The binder covers a mostly helical patch on SdhE, an FAD assembly factor from Legionella pneumophila. A helix near the target's N-terminus presents a tryptophan among arginines and lysines. The surface continues into the basic loop that follows and across to a neighbouring segment bearing an aspartate.

Target sequence: MDNREKSRLLWKCRRGMLELDLVLQKFIANEIDRLTENQLKAFDNLLTHNDPNLYAWLMGHEEPEKELLEIVSFIRNCD

The starting design is a helical minibinder of 84 residues: SELEKAYKELAEILQGPEGKKIFERMKKSPVYRMLMENYLGSPLYERFLDIFLDDLPIELSKKSVEEIDFDKFLKRVLKKVLNQ

Modelled complex:
């Protein structure tokens, strides 16, 4: 992943909700340089959803749709 | 190259506390809030990000985060998006 694409992803991870930003920043700091192409596509798809949905899914309050199950599980388990 | 160096520096800035500061300034802009509230995940938003991330390093080379007029900057970026 080149630095322009990395900057794009880093920007998309900032949402302005404290708890959500902490989870996303921790994940991206640990994993951004190790994500597979499929994981990057799934993560980019996840980031198209609004903050209430992201929060509910990443905190384990709700389950996302089938196509997001793997990336959400991965993020939850990278604590 | 100078361009690759600029993107590397931008990525480093965005991972750190200045990235949070830039985002908080952007979030106060009515233009940015409208894009996030109405166009998240759309081609318009993705096109906006392309131009925004190309232009941001240039602005940061001229001014500190505190000196940048983000409303004016974002209106310029959005104008470029809409002229395509």
């Amino acid at each position: 992943m080149d630095n322009r694409e990395k900057s794009r992803l880093l920007w998309k991870c900032r949402r302005g909700m404290l708890e959500l930003d902490l989870v996303l920043q921790k994940f991206i700091a640990n994993e951004i340089d190790r994500l597979t192409e499929n994981q990057l596509k799934a993560f980019d798809n996840l980031l198209t959803h609004n903050d209430p949905n992201l929060y509910a899914w990443l905190m384990g309050h709700e389950e996302p749709e089938k196509e997001l199950l793997e990336i959400v599980s991965f993020i939850r388990n990278c604590d | 190259s100078e361009l690759e160096k600029a993107y590397k520096e931008l990525a480093e800035i965005l991972q750190g506390p200045e990235g949070k500061k830039i985002f908080e300034r952007m979030k106060k802009s009515p233009v940015y809030r409208m894009l996030m509230e109405n166009y998240l995940g759309s081609p318009l938003y993705e096109r906006f990000l392309d131009i925004f991330l190309d232009d941001l390093p240039i602005e940061l080379s001229k001014k500190s985060v505190e000196e940048i007029d983000f409303d004016k900057f974002l209106k310029r970026v959005l104008k470029k998006v809409l002229n395509q």

All structures and outcomes here are computed predictions, plausible but untested by experiment. Each variant is compared with the parent sequence, meaning the best design so far. Swaps are always in the binder, and target residues are identified as such.

We begin with M36R, which improves predicted affinity for the target. The methionine, in helix 3, has no stable partner, whereas the arginine forms a salt bridge with target D51. It also lies near the like-charged target R15, but the attraction apparently outweighs that repulsion. M36R enters the parent sequence.

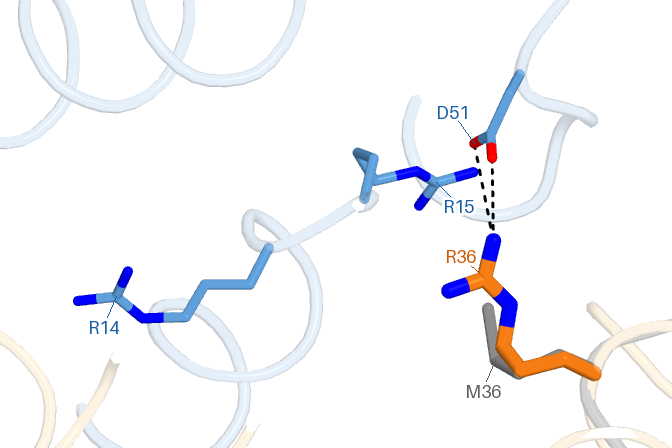
M36R with target R14, R15 and D51, showing the old side chain in gray, the new one in orange and target residues in blue. Here and below, any dashes link polar atoms that lie close in one sampled model; the description keeps to bonds found in a majority of the models.

The K8R+K20Q+M26Q combination reduces predicted affinity. Position 8 still rests against target N3, and Q20 gains a hydrogen bond to target R14. In helix 2, Q26 sets a polar amide against target W11 in place of methionine, while binder Y32 loses both its packing and its hydrogen bond with that ring. A poorer fit around the tryptophan is a plausible cause, though no single swap can be blamed.

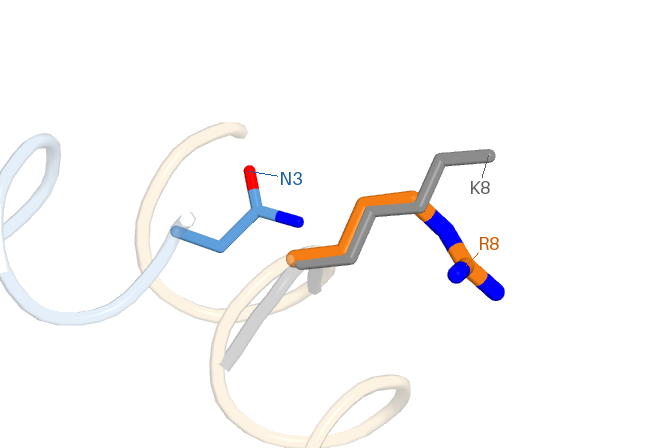
K8R beside target N3.

Set against the parent sequence, D50Q is indistinguishable in modelled binding. The aspartate in helix 4 forms salt bridges with target R4 and R8, while glutamine simply lies against R4. Binder L49 and L53 pick up contact with target W11, which may compensate. Ties like this one leave the parent sequence unchanged.

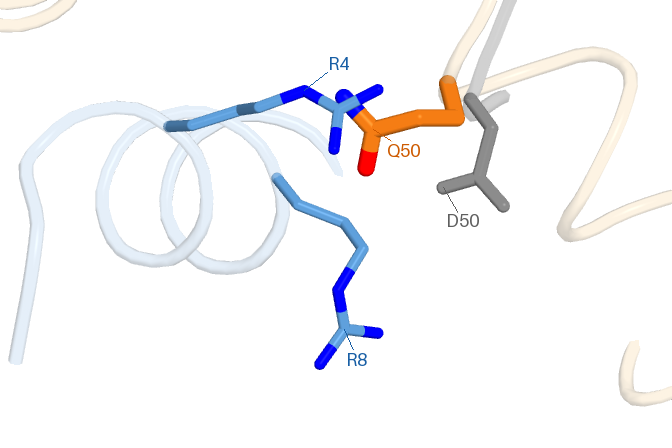
D50Q with target R4 and R8.

In the predictions, G16N+D50W+L53Q appears to compromise binding severely. In the parent sequence, the G16 backbone hydrogen-bonds to target R14, D50 pairs with target R4 and R8, and L53 leans on target R8. The variant cannot be placed reliably on the target, so we can neither read its new contacts nor divide the damage among the swaps.

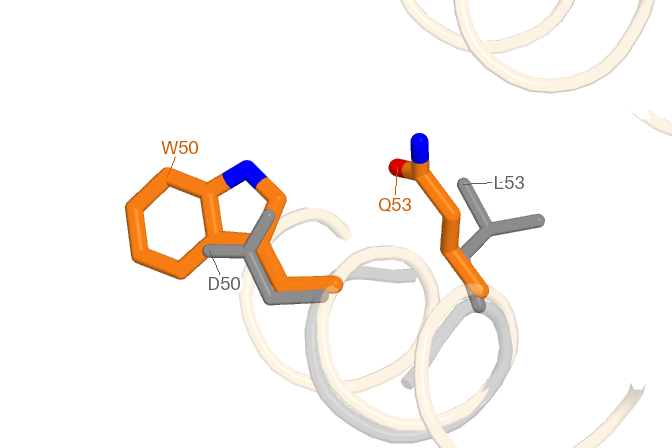
D50W+L53Q, with the old binder superimposed on the new pose.

Given D55E, the binder is expected to bind no differently. Neither acid at this helix 4 position makes lasting contact with the target, and the swap keeps the charge while adding only a methylene group.

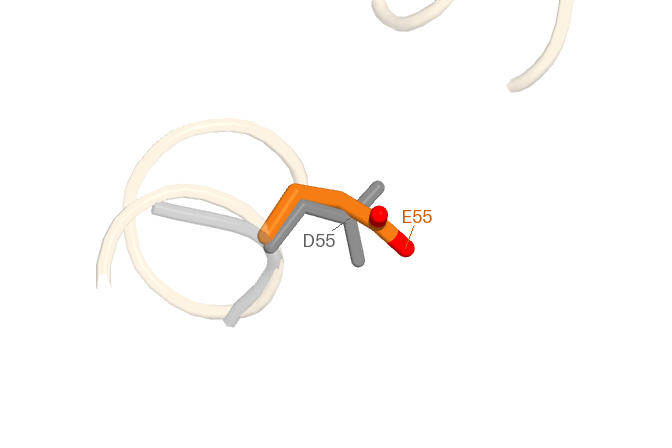
A close view of D55E.

With K20E, computed binding stays level. Lysine in helix 2 only grazes target R14, and glutamate only grazes target R14 and Q25. Placing an acid near an arginine might seem attractive, but no salt bridge forms between them.

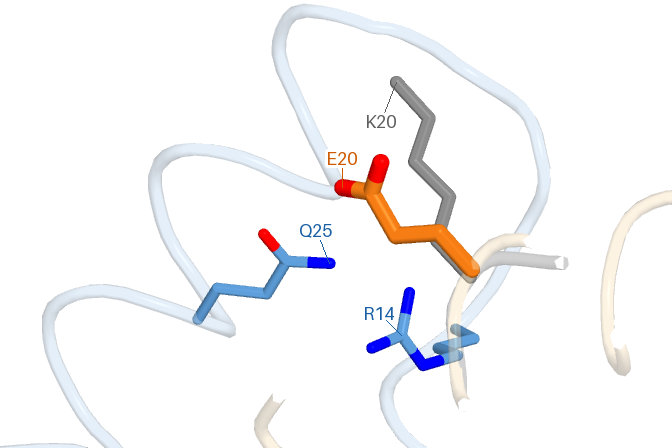
K20E with target R14 and Q25.

Next comes G16E, which weakens predicted affinity. The glycine, in the loop after helix 1, hydrogen-bonds through its backbone to target R14, while glutamate hardly reaches that residue. Glycine can adopt backbone angles that other residues find costly, so the shape of this loop may matter more than a complementary charge.

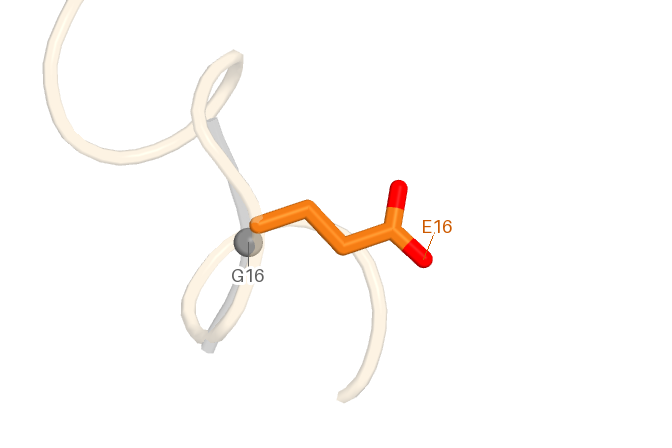
A close view of G16E.

The Q15A swap slightly enhances modelled affinity. Both side chains, at the end of helix 1, sit against target L10. Elsewhere, binder D50 gains a backbone hydrogen bond to target R4, and binder L14 loses touch with target L10. These contacts do not clearly explain the small gain, though alanine's preference for helices may contribute. Q15A joins M36R in the parent sequence.

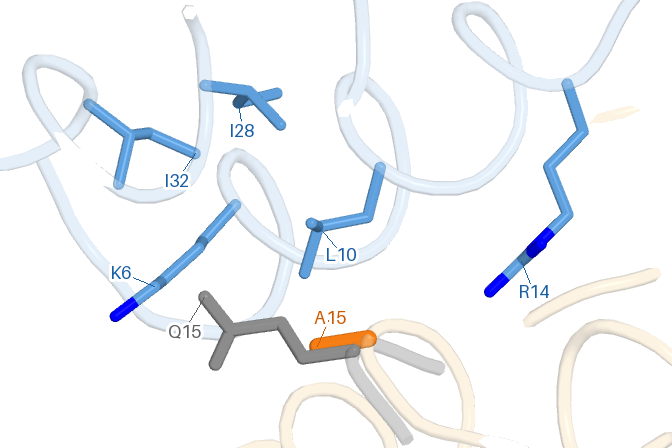
Q15A with target K6, L10, R14, I28 and I32.

Compared with this new parent sequence, Y32F is inferior in predicted binding. The tyrosine in helix 3 both touches target W11 and hydrogen-bonds to it. Phenylalanine keeps the ring contact but lacks the hydroxyl. Since that is the only chemical difference, the hydrogen bond probably makes a real contribution.

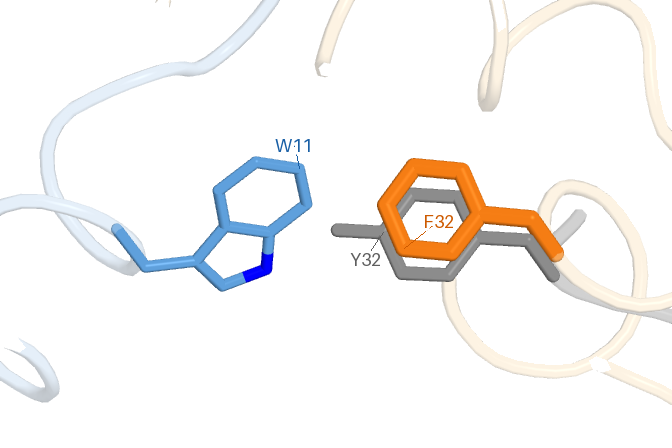
Y32F beside target W11.

By the calculations, E4N appears to be neutral. Glutamate near the start of helix 1 merely brushes target N3, and asparagine hydrogen-bonds to it. Meanwhile, binder Y7 loses its hydrogen bond to target R4, so gain and loss may cancel.

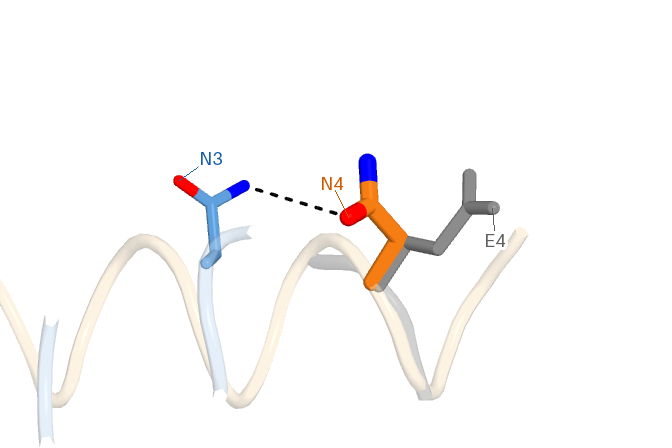
E4N beside target N3.

If the binder is given L49Y, it is expected to bind far worse. Leucine in helix 4 lies against target R8 and K12. Tyrosine contacts target W11 and K12 instead, and the hydrogen bond from binder Y32 to target W11 disappears, as does that from binder Y7 to target R4. The larger ring may crowd the tryptophan and upset the arrangement around it.

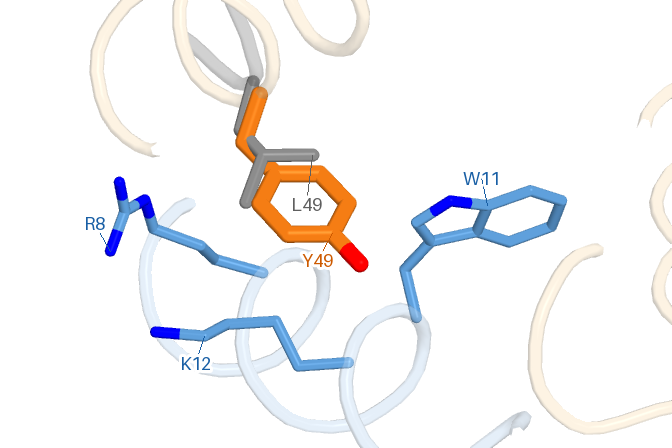
L49Y with target R8, W11 and K12.

Predicted binding holds steady with K8Q. Lysine and glutamine both rest against target N3 from helix 1, suggesting that this contact does not need a positive charge.

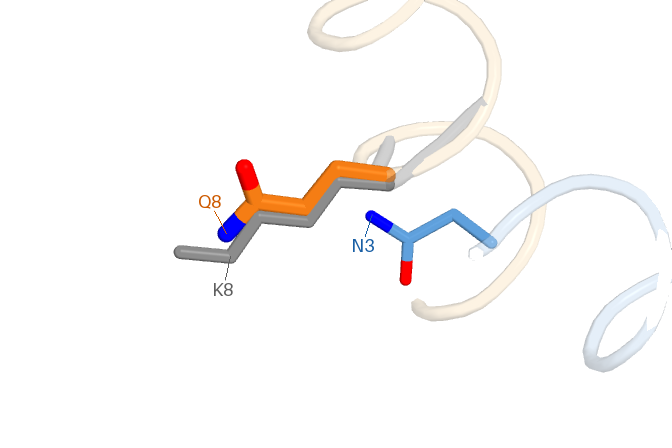
K8Q beside target N3.

Now take N38E+L49I+P57M, which improves computed affinity. Positions 38 in helix 3 and 57 in helix 4 have no persistent target contact before or after. Where L49 pressed against target R8 and K12, isoleucine only skims target R8 and W11, and binder L53 now reaches that tryptophan. Binder E46 and D50 give up some polar contacts with the target's arginines. The gain could reflect better packing around the tryptophan or changes within the binder, but no swap is tested alone. All three are carried into the parent sequence.

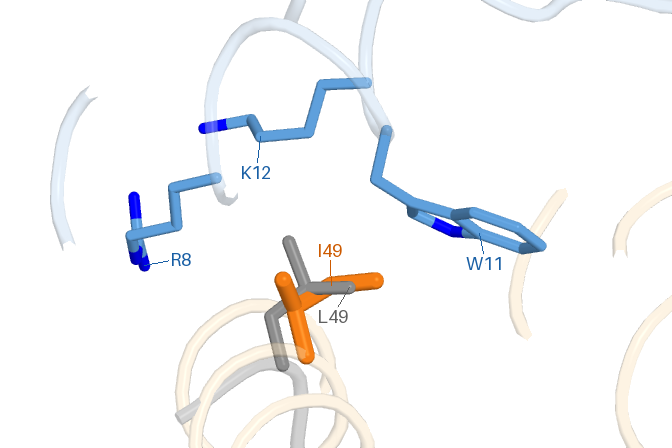
L49I with target R8, W11 and K12.

The F23T swap is neutral with respect to predicted affinity. Phenylalanine in helix 2 spans target W11, R14, R15 and G16, of which threonine retains W11 and R14. Binder K27 now meets target G16, perhaps covering part of the surface the ring vacates.

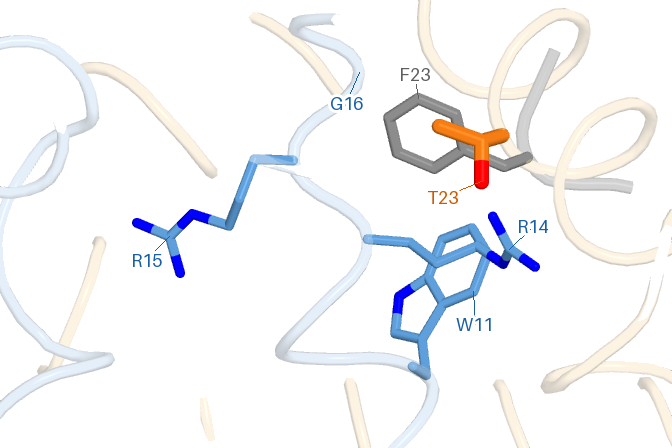
F23T with target W11, R14, R15 and G16.

Set beside the parent sequence, F23Q is also indistinguishable in modelled binding. Glutamine keeps the packing against target W11 and R14, and trades the ring's other contacts for hydrogen bonds to target R14 and D21. Together, these variants suggest that position 23 need not be aromatic.

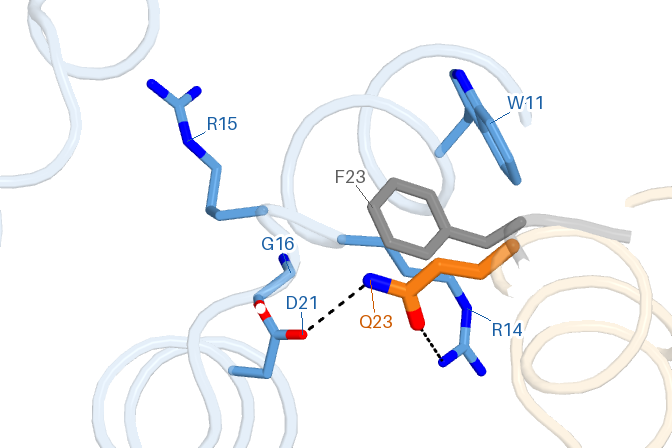
F23Q with target W11, R14, R15, G16 and D21.

In the model, L10S+Y32L+R36Y appears to compromise binding. Serine in helix 1 loses leucine's contact with target S7, and L32 no longer engages target W11. Y36 hydrogen-bonds to target R15 and D51 but cannot form arginine's salt bridge. The loss at position 32 echoes Y32F, although any of these swaps could contribute.

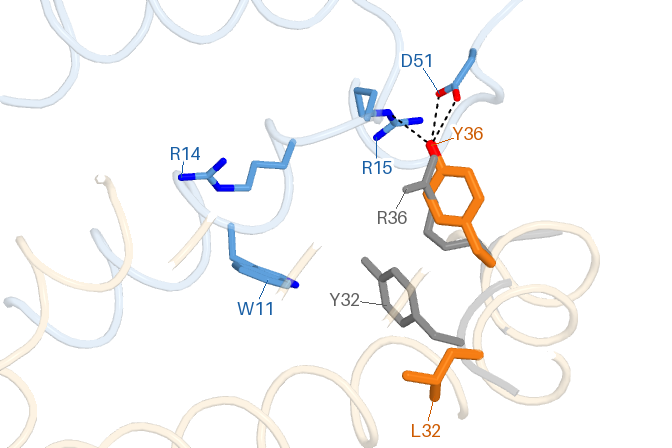
Y32L+R36Y with target W11, R14, R15 and D51.

Given A11Y, the binder is predicted to bind much as before. Alanine in helix 1 touches target K6 and makes a backbone hydrogen bond to target S7. Tyrosine keeps both and extends to target L10 and I32. Losses elsewhere, including the hydrogen bond from binder G16 to target R14, may offset the added packing.

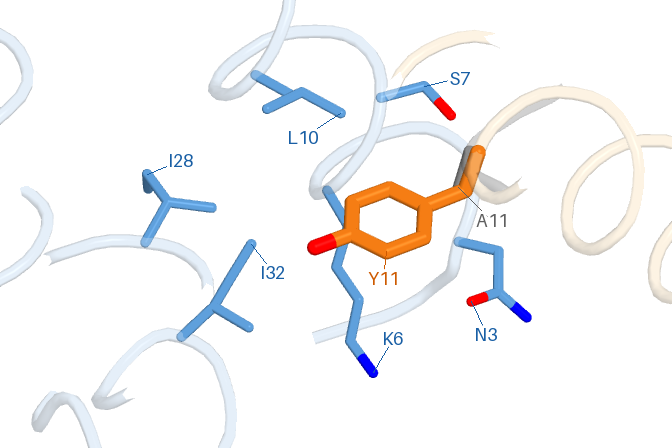
A11Y with target N3, K6, S7, L10, I28 and I32.

With D54W, computed binding stays level. The aspartate in helix 4 forms a salt bridge with target R4, while tryptophan finds no stable partner. Binder D50 takes up a salt bridge with the same arginine, suggesting that the neighbouring acids can stand in for each other.

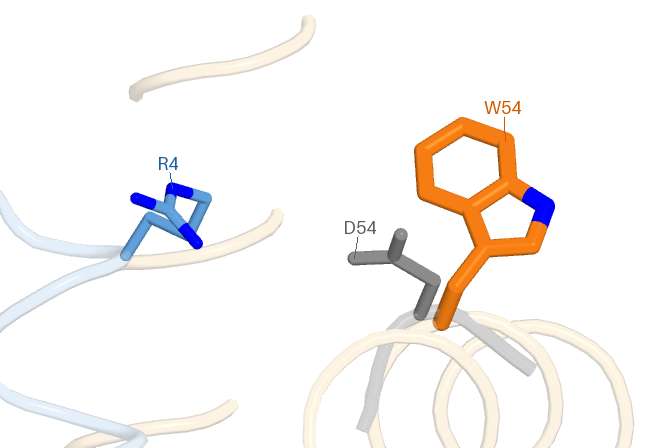
D54W beside target R4.

The best design overall carries Q15A+M36R+N38E+L49I+P57M. Its interface is modelled with confidence, and it is predicted to bind far better than the starting design.

Final sequence: SELEKAYKELAEILAGPEGKKIFERMKKSPVYRMLREEYLGSPLYERFIDIFLDDLMIELSKKSVEEIDFDKFLKRVLKKVLNQ

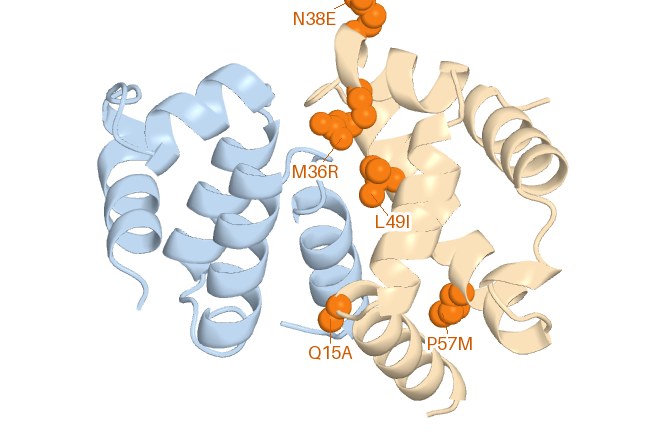
The whole final complex, with the target in pale blue, the binder in pale orange and the side chains that differ from the start as orange spheres.

What does this target want from a binder? The predictions favor a close, largely hydrophobic enclosure for target W11, built from binder L14, I22, F23, M26, Y32, F52 and L53. Tyrosine is preferred at position 32, since every variant seen to lose its hydrogen bond to the tryptophan fares worse. Position 23 is more forgiving and accepts threonine or glutamine. Nearby, position 49 suits an aliphatic side chain such as leucine or isoleucine.

Around this core, the predictions favor arginine at binder position 36 to pair with target D51, glycine at 16 beside target R14 and, slightly, alanine at 15. Binder E46, D50 and D54 complement target R4, R8 and K12, though either aspartate can be replaced singly. The single swaps tried at binder positions 4, 8, 11, 20 and 55 make little difference. The changes to avoid, on these predictions, are a bulky ring at 49, loss of the hydroxyl at 32 and replacement of the loop glycine. Polar replacements for M26 and L53 also deserve caution, though that evidence comes only from combined swaps.